The target is a VapC toxin family PIN domain ribonuclease from the TACK group.

Target sequence: MYYLDTSALVKRYVSKPSSDIVDRIFSECYRGISRISFSYWNVAEAAVVFDKYERRLGLSAKRLMRDLLREMRTLARLHRLVVVDVSPKVLRGSVKVVLKHHIYVADALQIASATMARSSIFVTGDRDLAKVAEDEGLKVIYVG

Starting binder sequence: NRYKRLIKDLKDALEYVKKNNKNYKKYPKLSDKLEELLEKIEEKVEELGGSDEEDDEIEELLEKFIDRVEKFLKLLRQ

In silico complex, binder last:
């Protein structure tokens, strides 16, 4: 099961370098080969990223968010998606990651959420977070 | 066009149901409806061309298709 951090997730909806890798992961999920996971936190962060693209590039943040939410609902109904709640248990795990790796809590939350979902593969465009994920025992797909 | 990508992904999901559900043939009303809905979606997306505009009829057909696939997946868990 692939966990997508925000940097990887948004590449599904906005064409960027390595979007083809992200699209192949989603294709595997529709084919029933694998599942994906991310947190409700990643959905909130995606809104921030899409708003930035609207302000800088004139893209429709509402349209991009609607596409994300539609695909989330589709994959969940097909049993291809695990969405992790921002729970007290996940937040406690995030604190441990912050104190161990000295990273921002938002990044630590994504590592803790991947562990909660029992994902084995962490997909990220962030090199520093990729190193943390490896140190936490996750395989990494770099999409940066 | 994101509708074209969505069609490809839905075809892949349908192929998975067909290959991995020995009960697919036991439910001809459900299976025939899935094929019919996918054909209608393909036809409407072709009419839309390369536009990224939202289409209410395509959206309604997509919802019906996903409902049917969900029903098959529920039957597989039996």

All structures and binding effects described here are computed predictions, and none has been measured.

Problem: Would L6→Y, in the binder's first helix, strengthen the predicted grip on the target?

Solution: No, predicted binding stays roughly where it was. L6 has no steady contact with the target, whereas tyrosine reaches target R70 and T74 and hydrogen-bonds to T74. Meanwhile, binder D12, Y16 and D52 lose their packing against target Y30, R80 and R63, respectively, which may cancel the gain. The starting design remains the reference, the best design so far, on which each candidate is built.

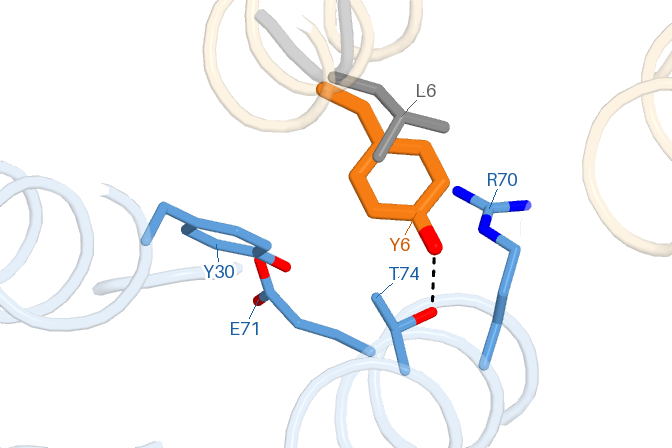
L6→Y beside target Y30, R70, E71 and T74, with the old side chain in gray, the new one in orange and target residues in blue. Here and below, any dashes link polar atoms that lie close in one sampled model; the discussion ignores those that don't recur across predictions.

Problem: Where does a candidate with R2→Y and D9→F in the first helix, plus I66→W in the third, land relative to the reference?

Solution: Below it, with no reliable binding pose predicted. In the reference, binder R2 forms a salt bridge with target D67, binder D9 forms one with target R12, and binder I66 rests against target T74 and R77. Lost charge pairs or crowding by the aromatic rings could be responsible, but no single swap can be blamed. All three are dropped.

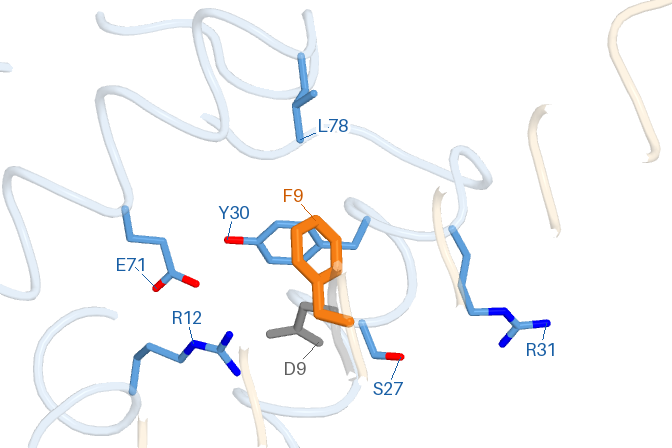
D9→F overlaid on the reference pose, near target R12, Y30, R31 and E71.

Problem: Which direction does predicted binding move with E59→K and E63→Q, both in the binder's third helix?

Solution: Downward, and the model cannot place this candidate with confidence. Binder E59 pairs with target R70, and binder E63 with target R73 and R77. Lysine reverses one negative charge and glutamine removes the other, which probably suits this row of arginines poorly. Both glutamates stay.

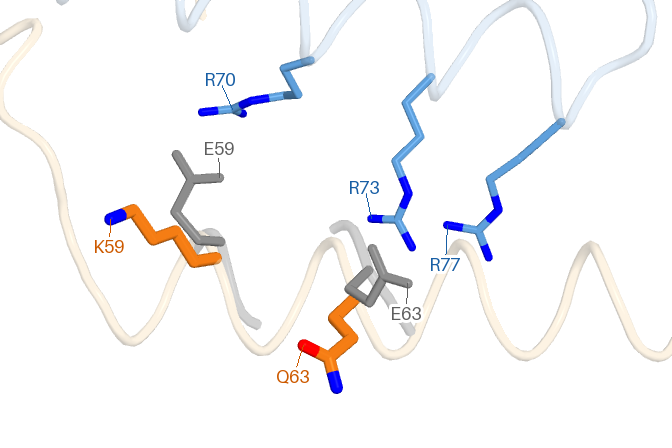
E59→K and E63→Q overlaid on the reference pose, with target R70, R73 and R77.

Problem: Would E53→K, in a binder loop, tighten the modelled hold on the target?

Solution: No, the prediction is about the same. E53 only grazes target R63, and lysine finds no lasting partner. Binder D12 picks up a hydrogen bond to target S27, without an overall benefit. Charge seems to matter little at this fringe position, and the reference is unchanged.

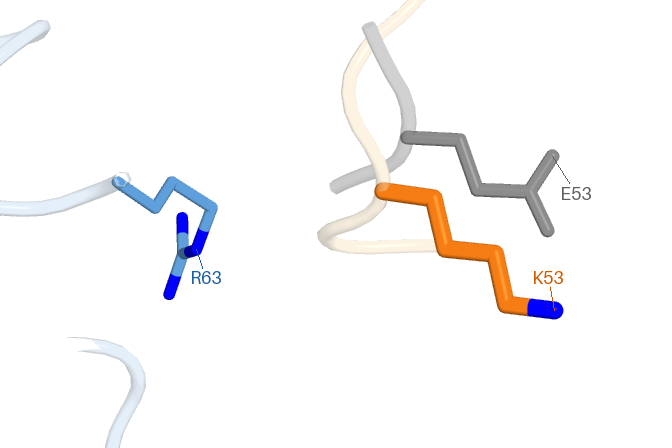
E53→K shown with target R63.

Problem: How does a candidate with A13→I, in the first helix, compare with the reference?

Solution: It lands above it in predicted binding. Alanine scarcely reaches target Y30 and L78, while isoleucine packs against both, plausibly filling a hydrophobic gap. Binder K8 and D12 also gain hydrogen bonds to target S27. Binder Y16 trades packing against target R80 for a hydrogen bond, and binder D52 loses its packing with target R63. This candidate becomes the reference.

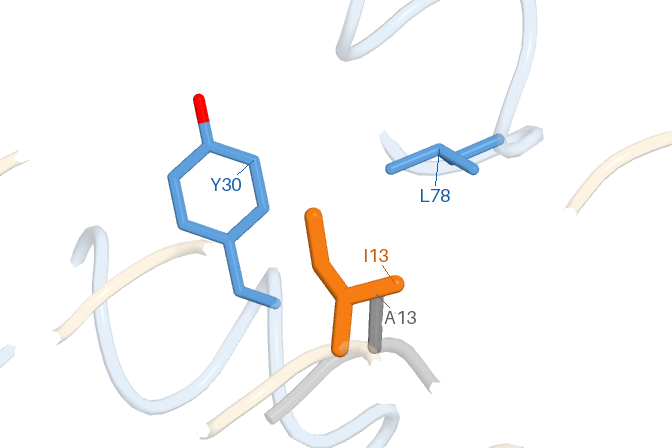
A13→I shown with target Y30 and L78.

Problem: Which way do E59→D and L62→I, in the third helix, shift predicted binding?

Solution: Downward. Binder E59 and L62 both lie against target R70. The shorter aspartate keeps the salt bridge but gives up the packing, and isoleucine loses steady contact altogether. Binder E54 also comes close to the similarly charged target D67. Thinner packing around target R70 may explain the decline, though the swaps' effects cannot be separated. Neither is carried forward here.

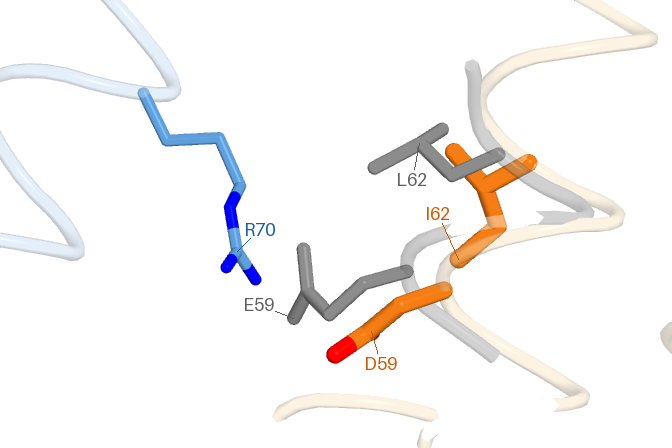
E59→D and L62→I shown with target R70.

Problem: Would D9→L and D12→Q, in the first helix, strengthen the expected grip?

Solution: No, the predicted grip is far weaker, and no trustworthy pose emerges. Binder D9 pairs with target R12 and touches target Y30, although it sits near the negative target E71. Binder D12 hydrogen-bonds to target S27 and packs against target Y30 and R31. Removing both negative charges may undo this polar network, with either swap possibly at fault. The reference stands.

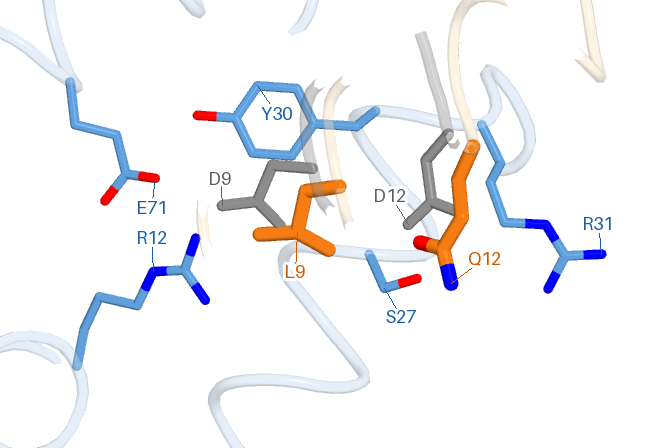
D9→L and D12→Q overlaid on the reference pose, with target R12, S27, Y30, R31 and E71.

Problem: Where does the candidate with I66→E, in the third helix, fall relative to the reference?

Solution: Below it, by prediction. Isoleucine packs against target T74 and R77. Glutamate still touches T74, adds a hydrogen bond to it and forms a salt bridge with R77, but nonpolar cover is reduced, and binder E70 also stops packing against that arginine. The new polar bonds may not repay the cost of drawing a charge away from water. I66 stays.

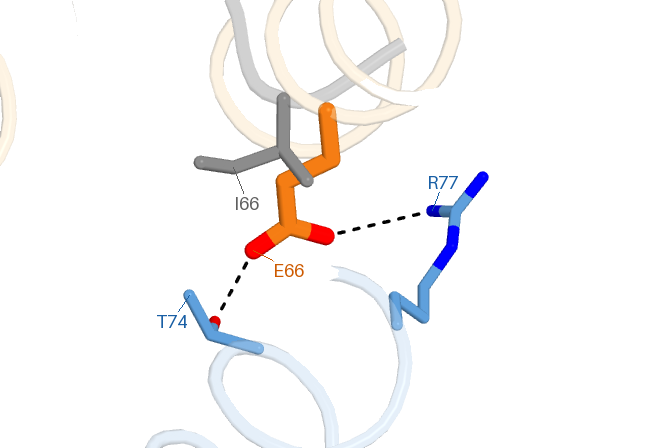
I66→E shown with target T74 and R77.

Problem: Which direction does modelled binding take with R5→K in the first helix, together with I66→V and L73→K in the third?

Solution: Steeply downward, leaving the pose uncertain. Binder R5 lies along target R12 and hydrogen-bonds to its backbone, an arrangement lysine may not reproduce despite having the same charge. Valine offers less surface than binder I66 to target T74 and R77, and lysine replaces the nonpolar contact between binder L73 and target L78 with a charged side chain. Any of these could contribute, and all are discarded.

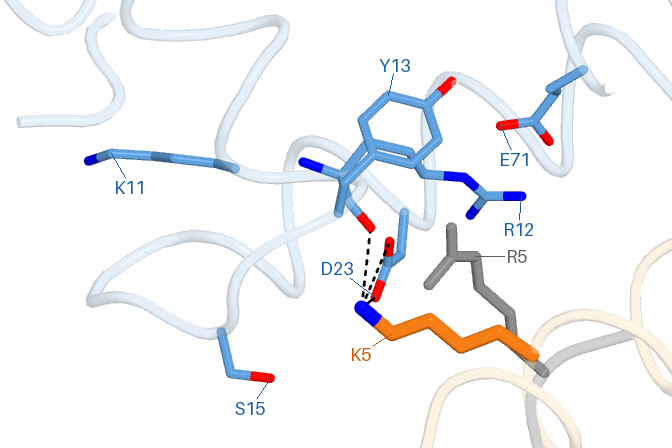
R5→K shown near target R12, Y13, D23 and E71.

Problem: Would D67→L, in the binder's third helix, improve the predicted hold?

Solution: No, it is predicted to weaken greatly, with no dependable pose. Binder D67 forms a salt bridge with target R77, which leucine cannot do. Since this is the only swap, the aspartate appears important even though binder E63 and E70 can pair with the same arginine. D67 is retained.

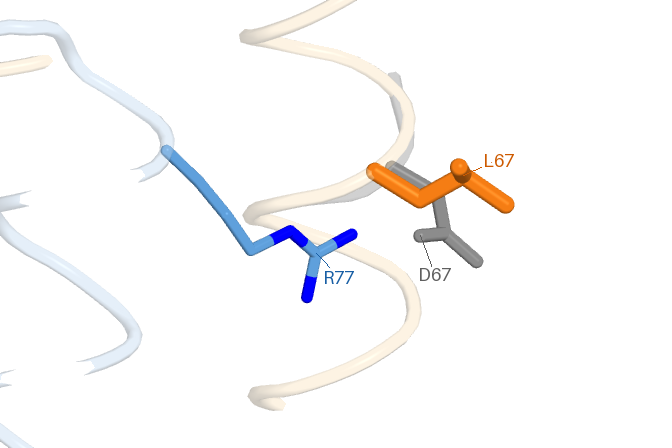
D67→L shown with target R77.

Problem: Where does a candidate with E54→D, in the binder's loop, stand against the reference?

Solution: On par in the prediction. Glutamate both packs against target R66 and forms a salt bridge with it, while aspartate keeps just the bridge. The extra length therefore seems dispensable here. The reference does not change.

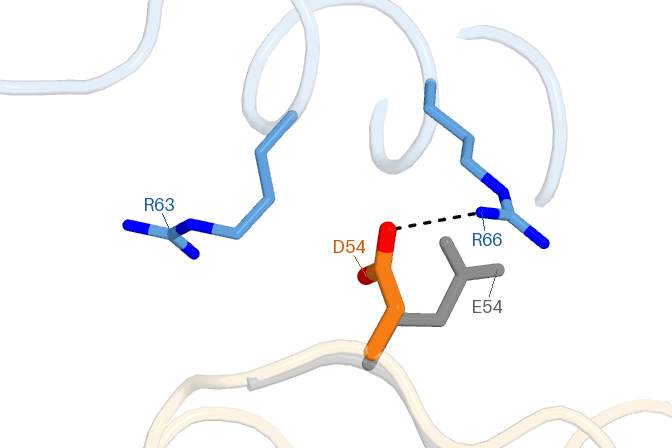
E54→D shown with target R63 and R66.

Problem: Which direction does predicted binding move with D9→T and I13→V, both in the first helix?

Solution: Upward. Threonine replaces the salt bridge to target R12 with a hydrogen bond, keeps touching target Y30 and removes a negative charge near target E71. Valine preserves the packing against target Y30 and L78. Binder D12 now also packs against target S27, and binder E15 gains a salt bridge with target R31. Relief of repulsion is a plausible reason, though neither swap is tested alone. Both enter the new reference.

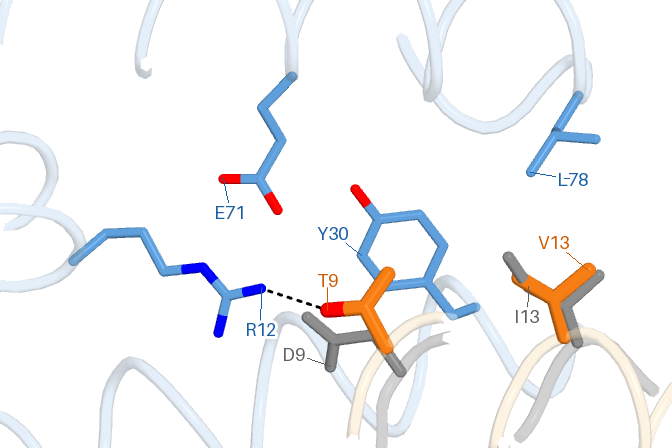
D9→T and I13→V shown with target R12, Y30, E71 and L78.

Problem: Would Y16→N, in the first helix, strengthen the computed grip?

Solution: Yes, binding is predicted to strengthen. Tyrosine rests against target R31 and G32, whereas the smaller asparagine touches only R31. The contacts do not explain the gain, though a bulky ring may fit awkwardly at this edge. This candidate takes over as the reference.

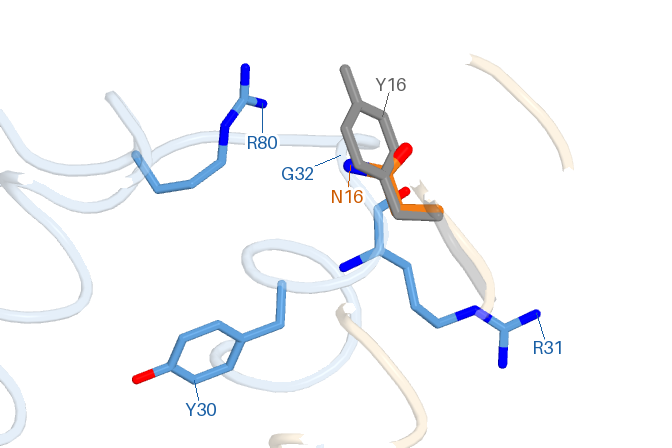
Y16→N shown with target Y30, R31, G32 and R80.

Problem: Where does the candidate with V69→A, in the third helix, land relative to the reference?

Solution: Far below it in the prediction, with no convincing pose. Binder V69 packs against target L78, as do binder V13 and L73. Trimming it to alanine probably leaves a hole in this small hydrophobic cluster. V69 stays.

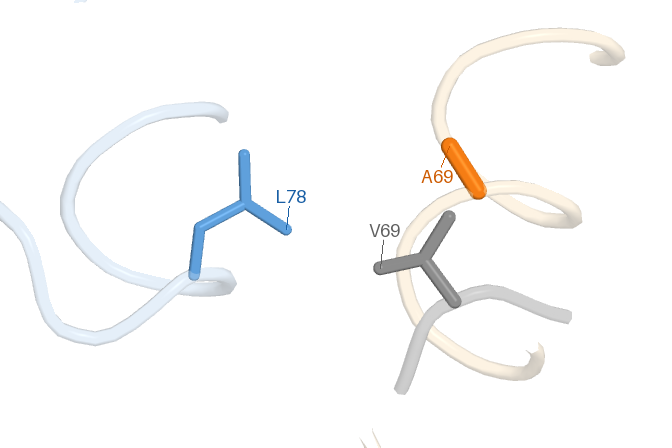
V69→A shown with target L78.

Problem: Which way does expected binding go with V13→I in the first helix, E54→D in the loop and E59→D in the third helix?

Solution: Upward. Isoleucine, like valine, packs against target Y30 and L78. The aspartates keep the salt bridges to target R66 and R70, although packing against R66 is lost, and binder L62 regains contact with R70. E54→D alone was neutral earlier, and E59→D accompanied a decline when paired with L62→I, so that decline may have depended on losing the leucine. The credit here cannot be divided, and all three swaps join the reference.

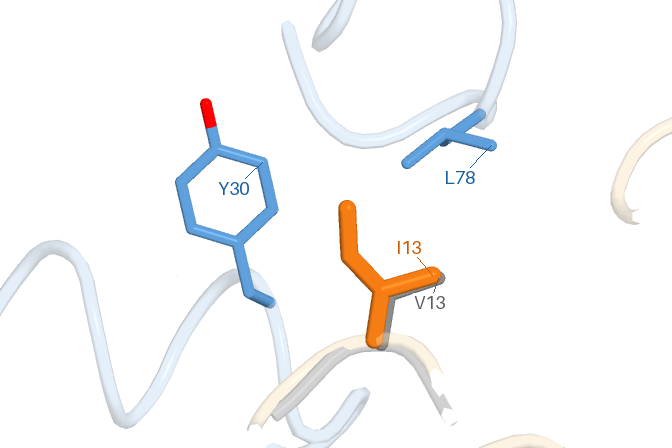
V13→I shown with target Y30 and L78.

Problem: Would L6→Q, in the first helix, strengthen the predicted hold on the target?

Solution: No, the modelled hold becomes much weaker. Neither side chain steadily touches the target, yet binder L62 loses contact with target R70, and binder V69 and L73 both lose target L78. A salt bridge gained between binder R5 and target D23 does not compensate. Since tyrosine was tolerated here, a large, mostly nonpolar side chain may be needed to hold the binder's own helices in place. L6 stays.

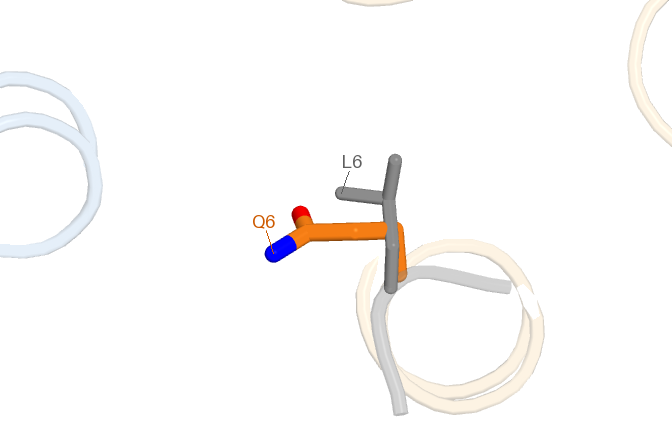
L6→Q, with no target residue near enough to be drawn.

The best design overall carries D9→T, A13→I, Y16→N, E54→D and E59→D. It is predicted to bind far better than the starting design, and its interface is modelled with confidence.

Final binder sequence: NRYKRLIKTLKDILENVKKNNKNYKKYPKLSDKLEELLEKIEEKVEELGGSDEDDDEIDELLEKFIDRVEKFLKLLRQ

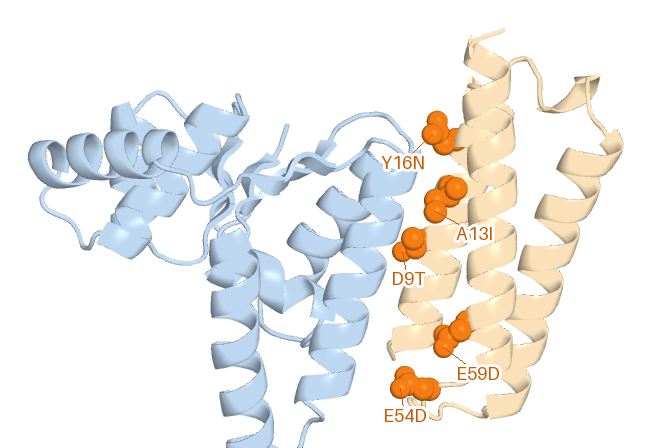
The whole final complex, with the target in pale blue, the binder in pale orange and side chains that differ from the start as orange spheres.

Against this target, the predictions favor a hydrophobic center bordered by acidic side chains. Binder I13, V69 and L73 gather around target L78, with I13 also reaching target Y30. Binder I66 covers target T74 and R77, and binder L62 lies against target R70. Along the target's arginines, negative charges are favored: binder D54 meets R66, D59 meets R70, E63 meets R73 and R77, and both D67 and E70 meet R77.

On the binder's first helix, the favored design uses a small, neutral hydrogen-bonding residue, T9, beside target R12 and E71, and N16 rather than tyrosine at the edge. Binder D12 and E15 pair with target R31, while binder K8 and D12 hydrogen-bond to target S27. Binder R2 and R5 pair with target D67, though neither was tested alone.

The predictions argue against alanine at binder position 13 or 69, glutamate at 66, leucine at 67, and removing the acids at 59 and 63 together. They also favor keeping position 6 large and mostly nonpolar, even though its leucine makes no steady contact with the target.